How does a protein grip a surface that mixes charged side chains, exposed backbone and small greasy patches? Every polar group it covers loses water and needs a replacement partner, while the nonpolar parts call for a matching shape. This is the problem that the dynein light chain roadblock, from Bilateria, sets for a nanobody. Nothing here has been assayed: the structures and all effects on binding are a model's predictions.

Target sequence: MSDVEETLKRIQSQKNVAGVIVMDSSGRAIRSTLDDEATQQHCILLHQLCDKSKSVIRELDGSNDLTFLRLRTRKHEIMIAPDKDFLLAVIQNISAQF

Starting nanobody: EVQLVESGGGLVQPGGSLTLSCAASGFTLRDYAVAWYRQAPGKKRELVAYINKYDDANYMDSVKGRFTISRDNAKNSVYLQMNSLRAEDTAVYYCAKQKPGNVFWDEDSFKYWGQGTLVTVSS

Predicted starting complex, target first:
Amino acid sequence: MSDVEETLKRIQSQKNVAGVIVMDSSGRAIRSTLDDEATQQHCILLHQLCDKSKSVIRELDGSNDLTFLRLRTRKHEIMIAPDKDFLLAVIQNISAQF
Amino acid sequence: EVQLVESGGGLVQPGGSLTLSCAASGFTLRDYAVAWYRQAPGKKRELVAYINKYDDANYMDSVKGRFTISRDNAKNSVYLQMNSLRAEDTAVYYCAKQKPGNVFWDEDSFKYWGQGTLVTVSS
Repeated sequence: MSDVEETLKRIQSQKNVAGVIVMDSSGRAIRSTLDDEATQQHCILLHQLCDKSKSVIRELDGSNDLTFLRLRTRKHEIMIAPDKDFLLAVIQNISAQF
Repeated sequence: EVQLVESGGGLVQPGGSLTLSCAASGFTLRDYAVAWYRQAPGKKRELVAYINKYDDANYMDSVKGRFTISRDNAKNSVYLQMNSLRAEDTAVYYCAKQKPGNVFWDEDSFKYWGQGTLVTVSS
């Protein structure tokens, strides 16, 4: 567990990273650098989005798997990487404020 | 009453150091991210440093290595240690608390802005 925590702290310290969440296959947060309210909201929505995105890829090509999903908005980017039984989400601000 | 109060500003020569304090009253900082912003005359308020509830810190490029943000939950306070100060660091410094559930770093994502503390770096 210290290896996971150290990895999350390293990602969190990268430029413009606002938060990092690791969630399990059911969408529950295992680790998060965000406050509880932000964590809960993101887990619910991003887990659902990732499940649907996986289904889309399977419908288009049954021999393929989603490995990375990136959402870009006016304020930030959310990067989602599924990995076996876990889902890593990284939130990065893209504002010029930093 | 809910507020954040900045203190510790002053006049300092280039290369000098100051420690700014951000003390909370009426609420507990323990579970929240806090940021230091600064505003020089005629400029937009800019984010200087950010600390989350787990004490992970982020800094703007121009202060990285010179400034350190820290938290003392027992004193309900956040600090900004400023070393190797330069004329360009002259500004009013503000601290603010990130709104719960918010992940953004724009000014609207923070609240309880204090009155600020003036830092003047001049030879």

Numbering runs sequentially along each chain, without an antibody scheme. Each design edits the incumbent, the best nanobody so far.

What does changing aspartate 31 to glycine do to binding? In CDR1, Asp31 only grazes the target's Asp35.

Prediction: It enhances modelled binding, and this design becomes the incumbent. Gly31 also just grazes the target, but binder Tyr32 now meets target Asp35, and binder Lys53 reaches target Thr33 and the Ser32 backbone. Removing the side chain may let these neighbours settle closer.

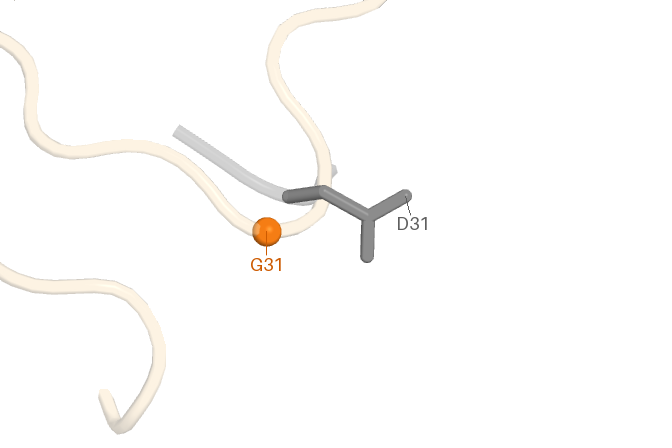
Aspartate 31 to glycine, old side chain gray and new residue orange, with no target residue (blue in close-ups) near enough to draw. Dashes in these pictures mark polar contacts in a single prediction; only those that persist from model to model count as bonds in the text.

Does changing tyrosine 59 to isoleucine strengthen binding? Tyr59, in CDR2, makes glancing contact with target Phe98.

Prediction: No, computed binding gets weaker, and no reliable pose emerges. So slight a contact hardly explains the loss; the ring may support the nanobody's own structure.

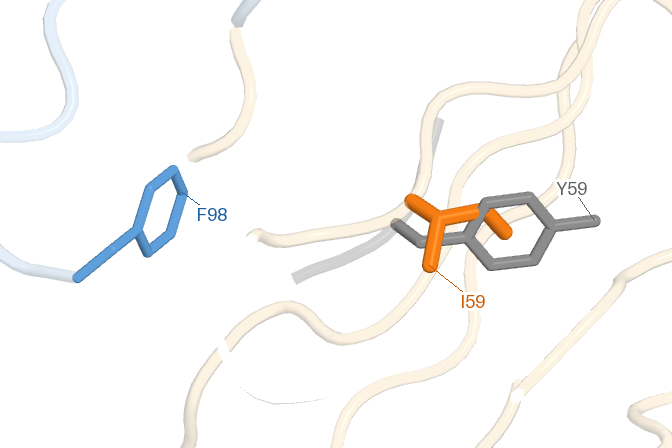
Tyrosine 59 to isoleucine, beside target Phe98.

Is the interaction likely to be reinforced by changing tryptophan 105 to alanine? This CDR3 residue lies against target Asn16, Val17, Ala18, Asn93 and Phe98.

Prediction: No, it is likely to be severely undermined, and the nanobody's placement becomes uncertain. A methyl group presumably cannot cover the surface that the broad indole does.

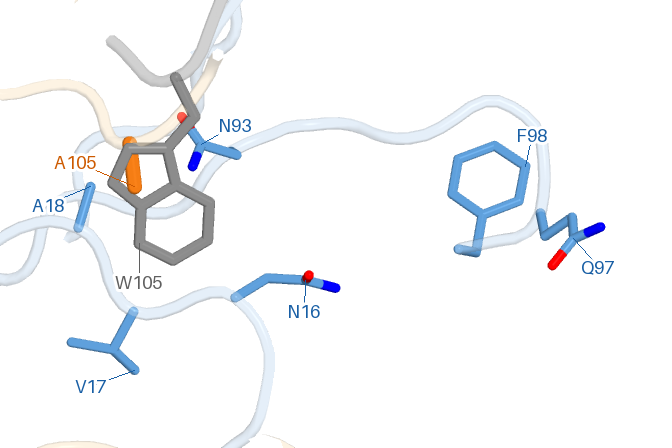
Tryptophan 105 to alanine, with target Asn16, Val17, Ala18, Asn93 and Phe98.

Is this binder improved by changing glycine 101 to tyrosine? The backbone of Gly101, in CDR3, hydrogen-bonds to target Asp35.

Prediction: It appears not; predicted binding worsens greatly, with no dependable pose. A bulky ring may crowd the site or disfavour the backbone shape that makes the bond.

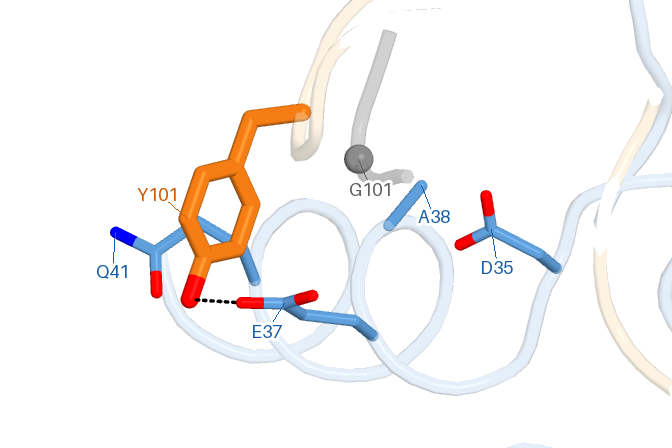
Glycine 101 to tyrosine, near target Asp35, Glu37, Ala38 and Gln41.

What does changing tyrosine 59 to serine do to binding? The incumbent's Tyr59 brushes target Phe98 from CDR2.

Prediction: It greatly impairs modelled binding and leaves the complex ill defined. Neither isoleucine nor a small hydroxyl-bearing residue replaces tyrosine, suggesting a structural role that target contacts do not reveal.

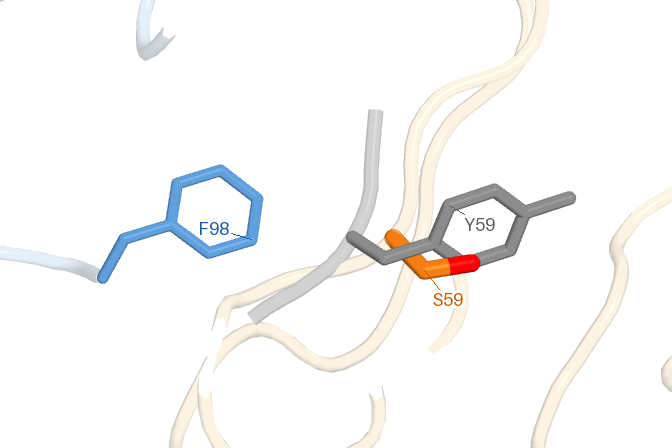
Tyrosine 59 to serine, laid onto the incumbent's pose beside target Phe98.

Does changing aspartate 106 to glutamine strengthen binding? Asp106, in CDR3, forms a salt bridge with target Lys75.

Prediction: No, binding is expected to get much weaker, and the model cannot place the nanobody with confidence. Glutamine can hydrogen-bond but is neutral, so the missing charge is a likely cause.

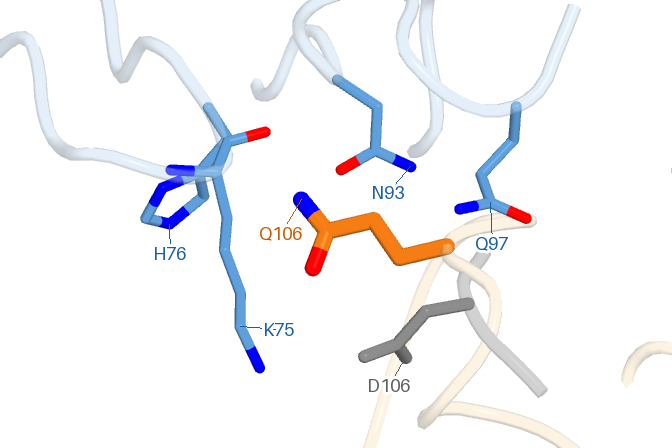
Aspartate 106 to glutamine, overlaid on the incumbent's pose with target Lys75, His76, Asn93 and Gln97.

Is the interaction likely to be reinforced by changing valine 103 to serine? In CDR3, Val103 nestles against target Leu34 and Ile91, and its backbone hydrogen-bonds to target Asn93.

Prediction: No, it is likely to be badly undermined, with no convincing arrangement found. Serine is probably too small and polar for this hydrophobic patch.

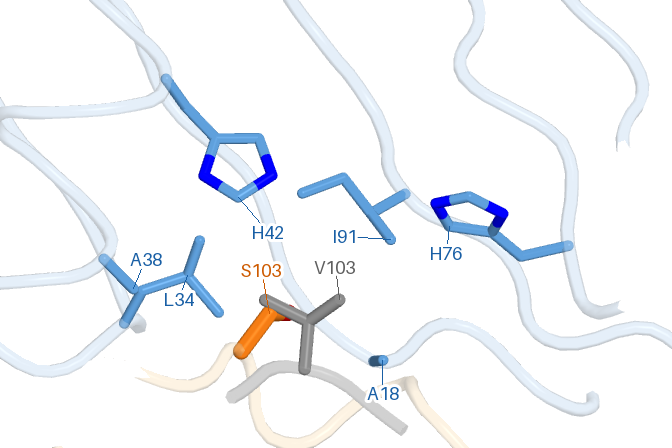
Valine 103 to serine, laid onto the incumbent's pose near target Leu34, His42 and Ile91.

Is this binder improved by changing lysine 53 to valine? From CDR2, Lys53 forms a salt bridge with target Asp36, rests against Thr33 and Leu34, and hydrogen-bonds to the target backbone at Ser32 and Leu34.

Prediction: It appears not; computed binding worsens sharply and the pose is doubtful. Valine lacks the reach, charge and side-chain hydrogen-bond donor that seem to anchor this position.

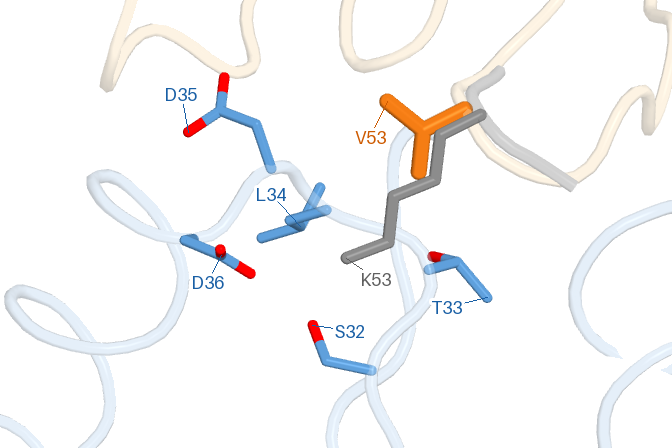
Lysine 53 to valine, along target Ser32 through Asp36.

What does changing phenylalanine 104 to isoleucine do to binding? Phe104, in CDR3, leans on target Lys75 and His76.

Prediction: It impairs modelled binding. Ile104 touches the same target residues, so the contacts do not explain the decline.

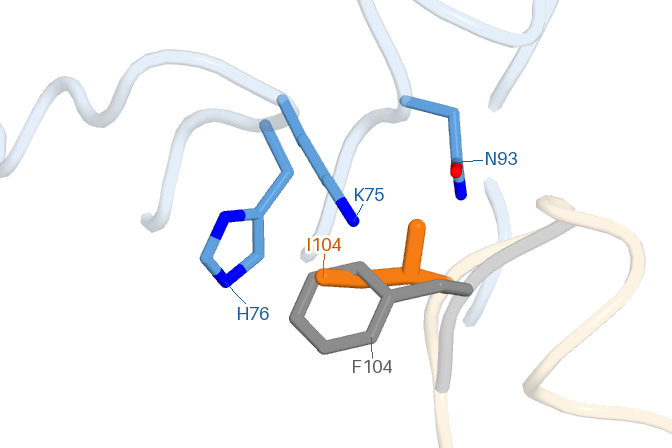
Phenylalanine 104 to isoleucine, with target Lys75, His76 and Asn93.

Does changing tyrosine 54 to histidine strengthen binding? Tyr54, in CDR2, sits against target Thr33 and hydrogen-bonds to the backbone of target Ser32.

Prediction: Yes, predicted binding strengthens, and the new incumbent carries Gly31 and His54. Histidine keeps the same contacts, while binder Lys53 loses its bond to target Ser32. The smaller polar ring may fit more comfortably, though the contacts give no clear reason.

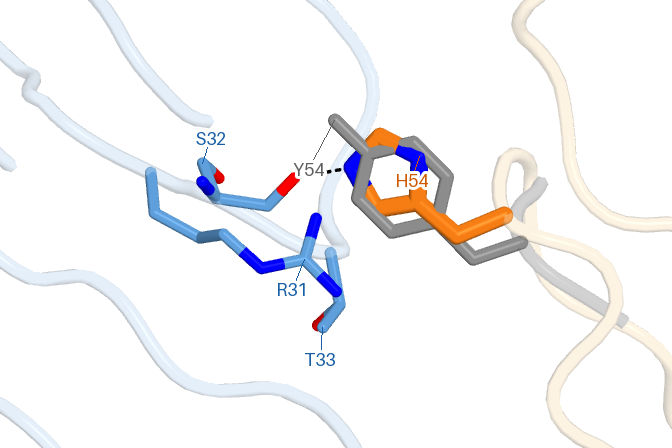
Tyrosine 54 to histidine, beside target Arg31, Ser32 and Thr33.

Is the interaction likely to be reinforced by changing glycine 31 to serine? This CDR1 glycine only skims target Asp35.

Prediction: No, it is likely to be greatly undermined. Ser31 makes no lasting target contact, binder Tyr32 loses its contact with target Asp35 and its hydrogen bond to Glu37, and binder Lys53 leaves target Thr33. Even a small side chain seems to disturb the neighbours.

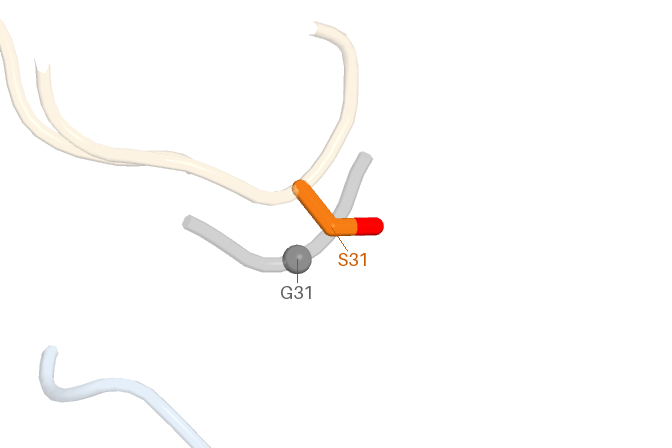
Glycine 31 to serine, with no target residue near enough to draw.

Is this binder improved by changing tryptophan 105 to glutamine? In the incumbent's CDR3, Trp105 spans target Asn16, Val17, Ala18, Gln97 and Phe98.

Prediction: It appears not; modelled binding worsens greatly. Gln105 instead touches target Lys75 and makes a backbone hydrogen bond to Gln97. Some contacts form elsewhere, but others go, including the bond from binder Val103 to target Asn93. As with alanine, the indole's broad face is probably what is missed.

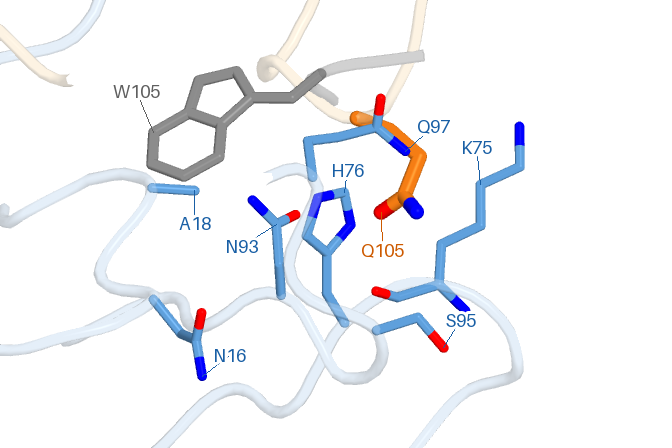
Tryptophan 105 to glutamine, among target Asn16, Ala18, Lys75, Asn93 and Gln97.

What does changing tyrosine 32 to asparagine do to binding? Tyr32, in CDR1, lies against target Asp35 and hydrogen-bonds to target Glu37.

Prediction: It severely impairs computed binding, leaving no trustworthy pose. Asparagine is probably too short to supply both the ring's packing and the hydroxyl's distant bond.

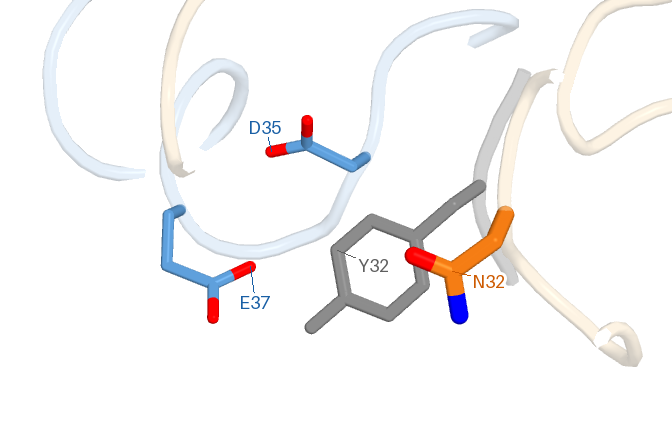
Tyrosine 32 to asparagine, overlaid on the incumbent's pose with target Asp35 and Glu37.

Does changing proline 100 to glycine strengthen binding? Pro100, in CDR3, rests against target Glu37.

Prediction: No, binding is expected to get weaker. Gly100 only brushes target Asp35 and Glu37, and binder Tyr32 loses its bond to the latter. Proline may offer both contact surface and loop stiffness.

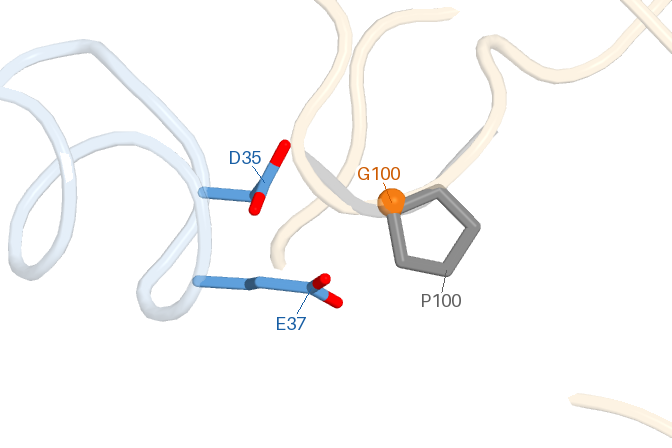
Proline 100 to glycine, near target Asp35 and Glu37.

Is the interaction likely to be reinforced by changing phenylalanine 104 to threonine? The CDR3 ring contacts target Lys75 and His76.

Prediction: No, it is likely left about as is, and the incumbent keeps Phe104. Thr104 retains those partners. Binder Val103, Trp105 and Asp106 add contacts with target His42, Asn93 and Lys75 respectively, while binder Asn58 loses target Phe98. A ring seems dispensable here, and small loop adjustments may explain why threonine fares better than isoleucine.

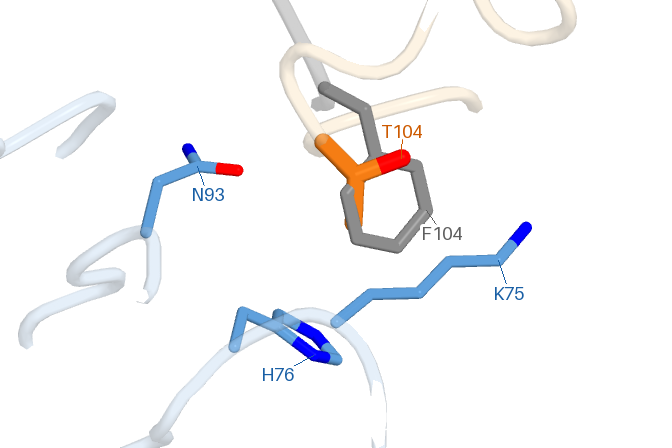
Phenylalanine 104 to threonine, with target Lys75, His76 and Asn93.

Is this binder improved by changing glycine 31 to aspartate? The edit restores the starting CDR1 residue where Gly31 lightly meets target Asp35.

Prediction: It appears not; predicted binding worsens greatly. Asp31 still grazes the target and binder Tyr50 gains target Phe98, but binder Tyr32 and Lys53 lose the same contacts as with serine. Since serine is neutral, having any side chain here seems a better explanation than charge repulsion alone.

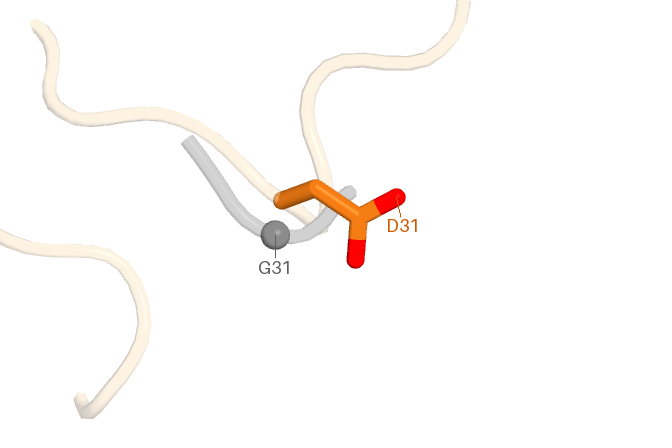
Glycine 31 to aspartate, with no target residue close enough to show.

What does changing valine 103 to glycine do to binding? This CDR3 valine touches target Leu34 and Ile91 and bonds through its backbone to target Asn93.

Prediction: It greatly impairs modelled binding, and the docking is uncertain. Glycine, like serine, could still offer the backbone bond, which points to valine's nonpolar bulk as the important feature.

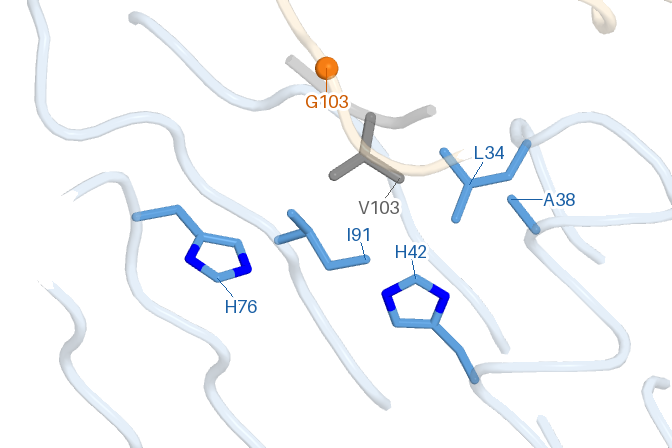
Valine 103 to glycine, laid onto the incumbent's pose near target Leu34, His42 and Ile91.

Does changing asparagine 58 to lysine strengthen binding? In the incumbent's CDR2, Asn58 lies against target Phe98.

Prediction: Yes, computed binding strengthens greatly, and this design becomes the incumbent. Lys58 keeps that contact and hydrogen-bonds to the target backbone at Gln12, Gln14 and Val17. Binder Tyr50 gains contact with target Phe98 as binder Met60 loses it. Lysine's length probably brings its positive tip to carbonyls exposed where a target helix ends in a loop.

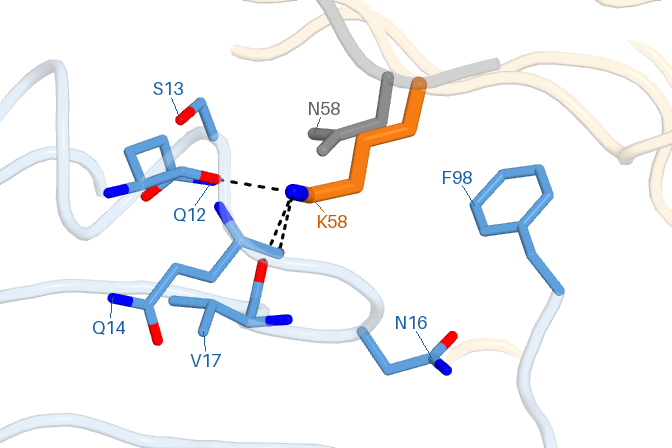
Asparagine 58 to lysine, with target Gln12, Gln14, Val17 and Phe98.

The best design overall combines aspartate 31 to glycine, tyrosine 54 to histidine and asparagine 58 to lysine. It is predicted to bind far better than the start, with a confidently modelled interface.

Final sequence: EVQLVESGGGLVQPGGSLTLSCAASGFTLRGYAVAWYRQAPGKKRELVAYINKHDDAKYMDSVKGRFTISRDNAKNSVYLQMNSLRAEDTAVYYCAKQKPGNVFWDEDSFKYWGQGTLVTVSS

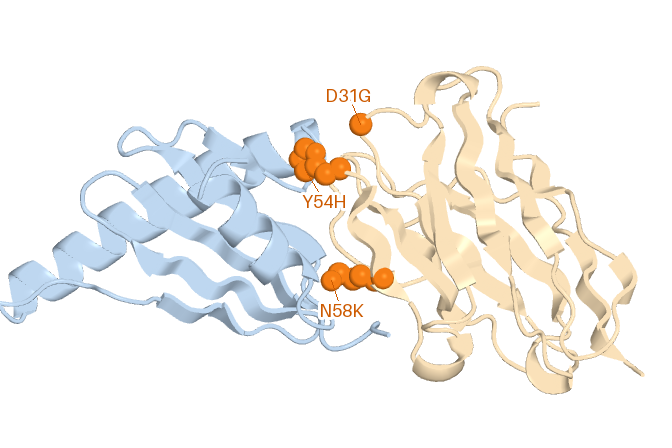
The whole final complex, target pale blue and binder pale orange, with side chains that differ from the start as orange spheres.

Against this target, the predictions favor nonpolar anchors surrounded by well-placed polar groups. In the binder's CDR3, that means a broad aromatic Trp105 between the target's Asn16 to Ala18 stretch and Phe98, a hydrophobic Val103 against target Leu34 and Ile91, and an acidic Asp106 opposite target Lys75. In CDR2, they favor long, positive side chains that reach exposed backbone: Lys58 at target Gln12, Gln14 and Val17, and Lys53 at target Leu34, with a salt bridge to Asp36. Histidine is preferred to tyrosine at binder position 54, while binder Tyr32 and Pro100 cover the target's acidic Asp35 and Glu37 region.

The predictions argue against adding side chains at binder Gly31 or Gly101, shrinking the anchors, removing the charge of Lys53 or Asp106, or replacing Tyr59 merely because it makes little contact. Binder position 104 allows some freedom, accepting threonine in place of phenylalanine but faring worse with isoleucine.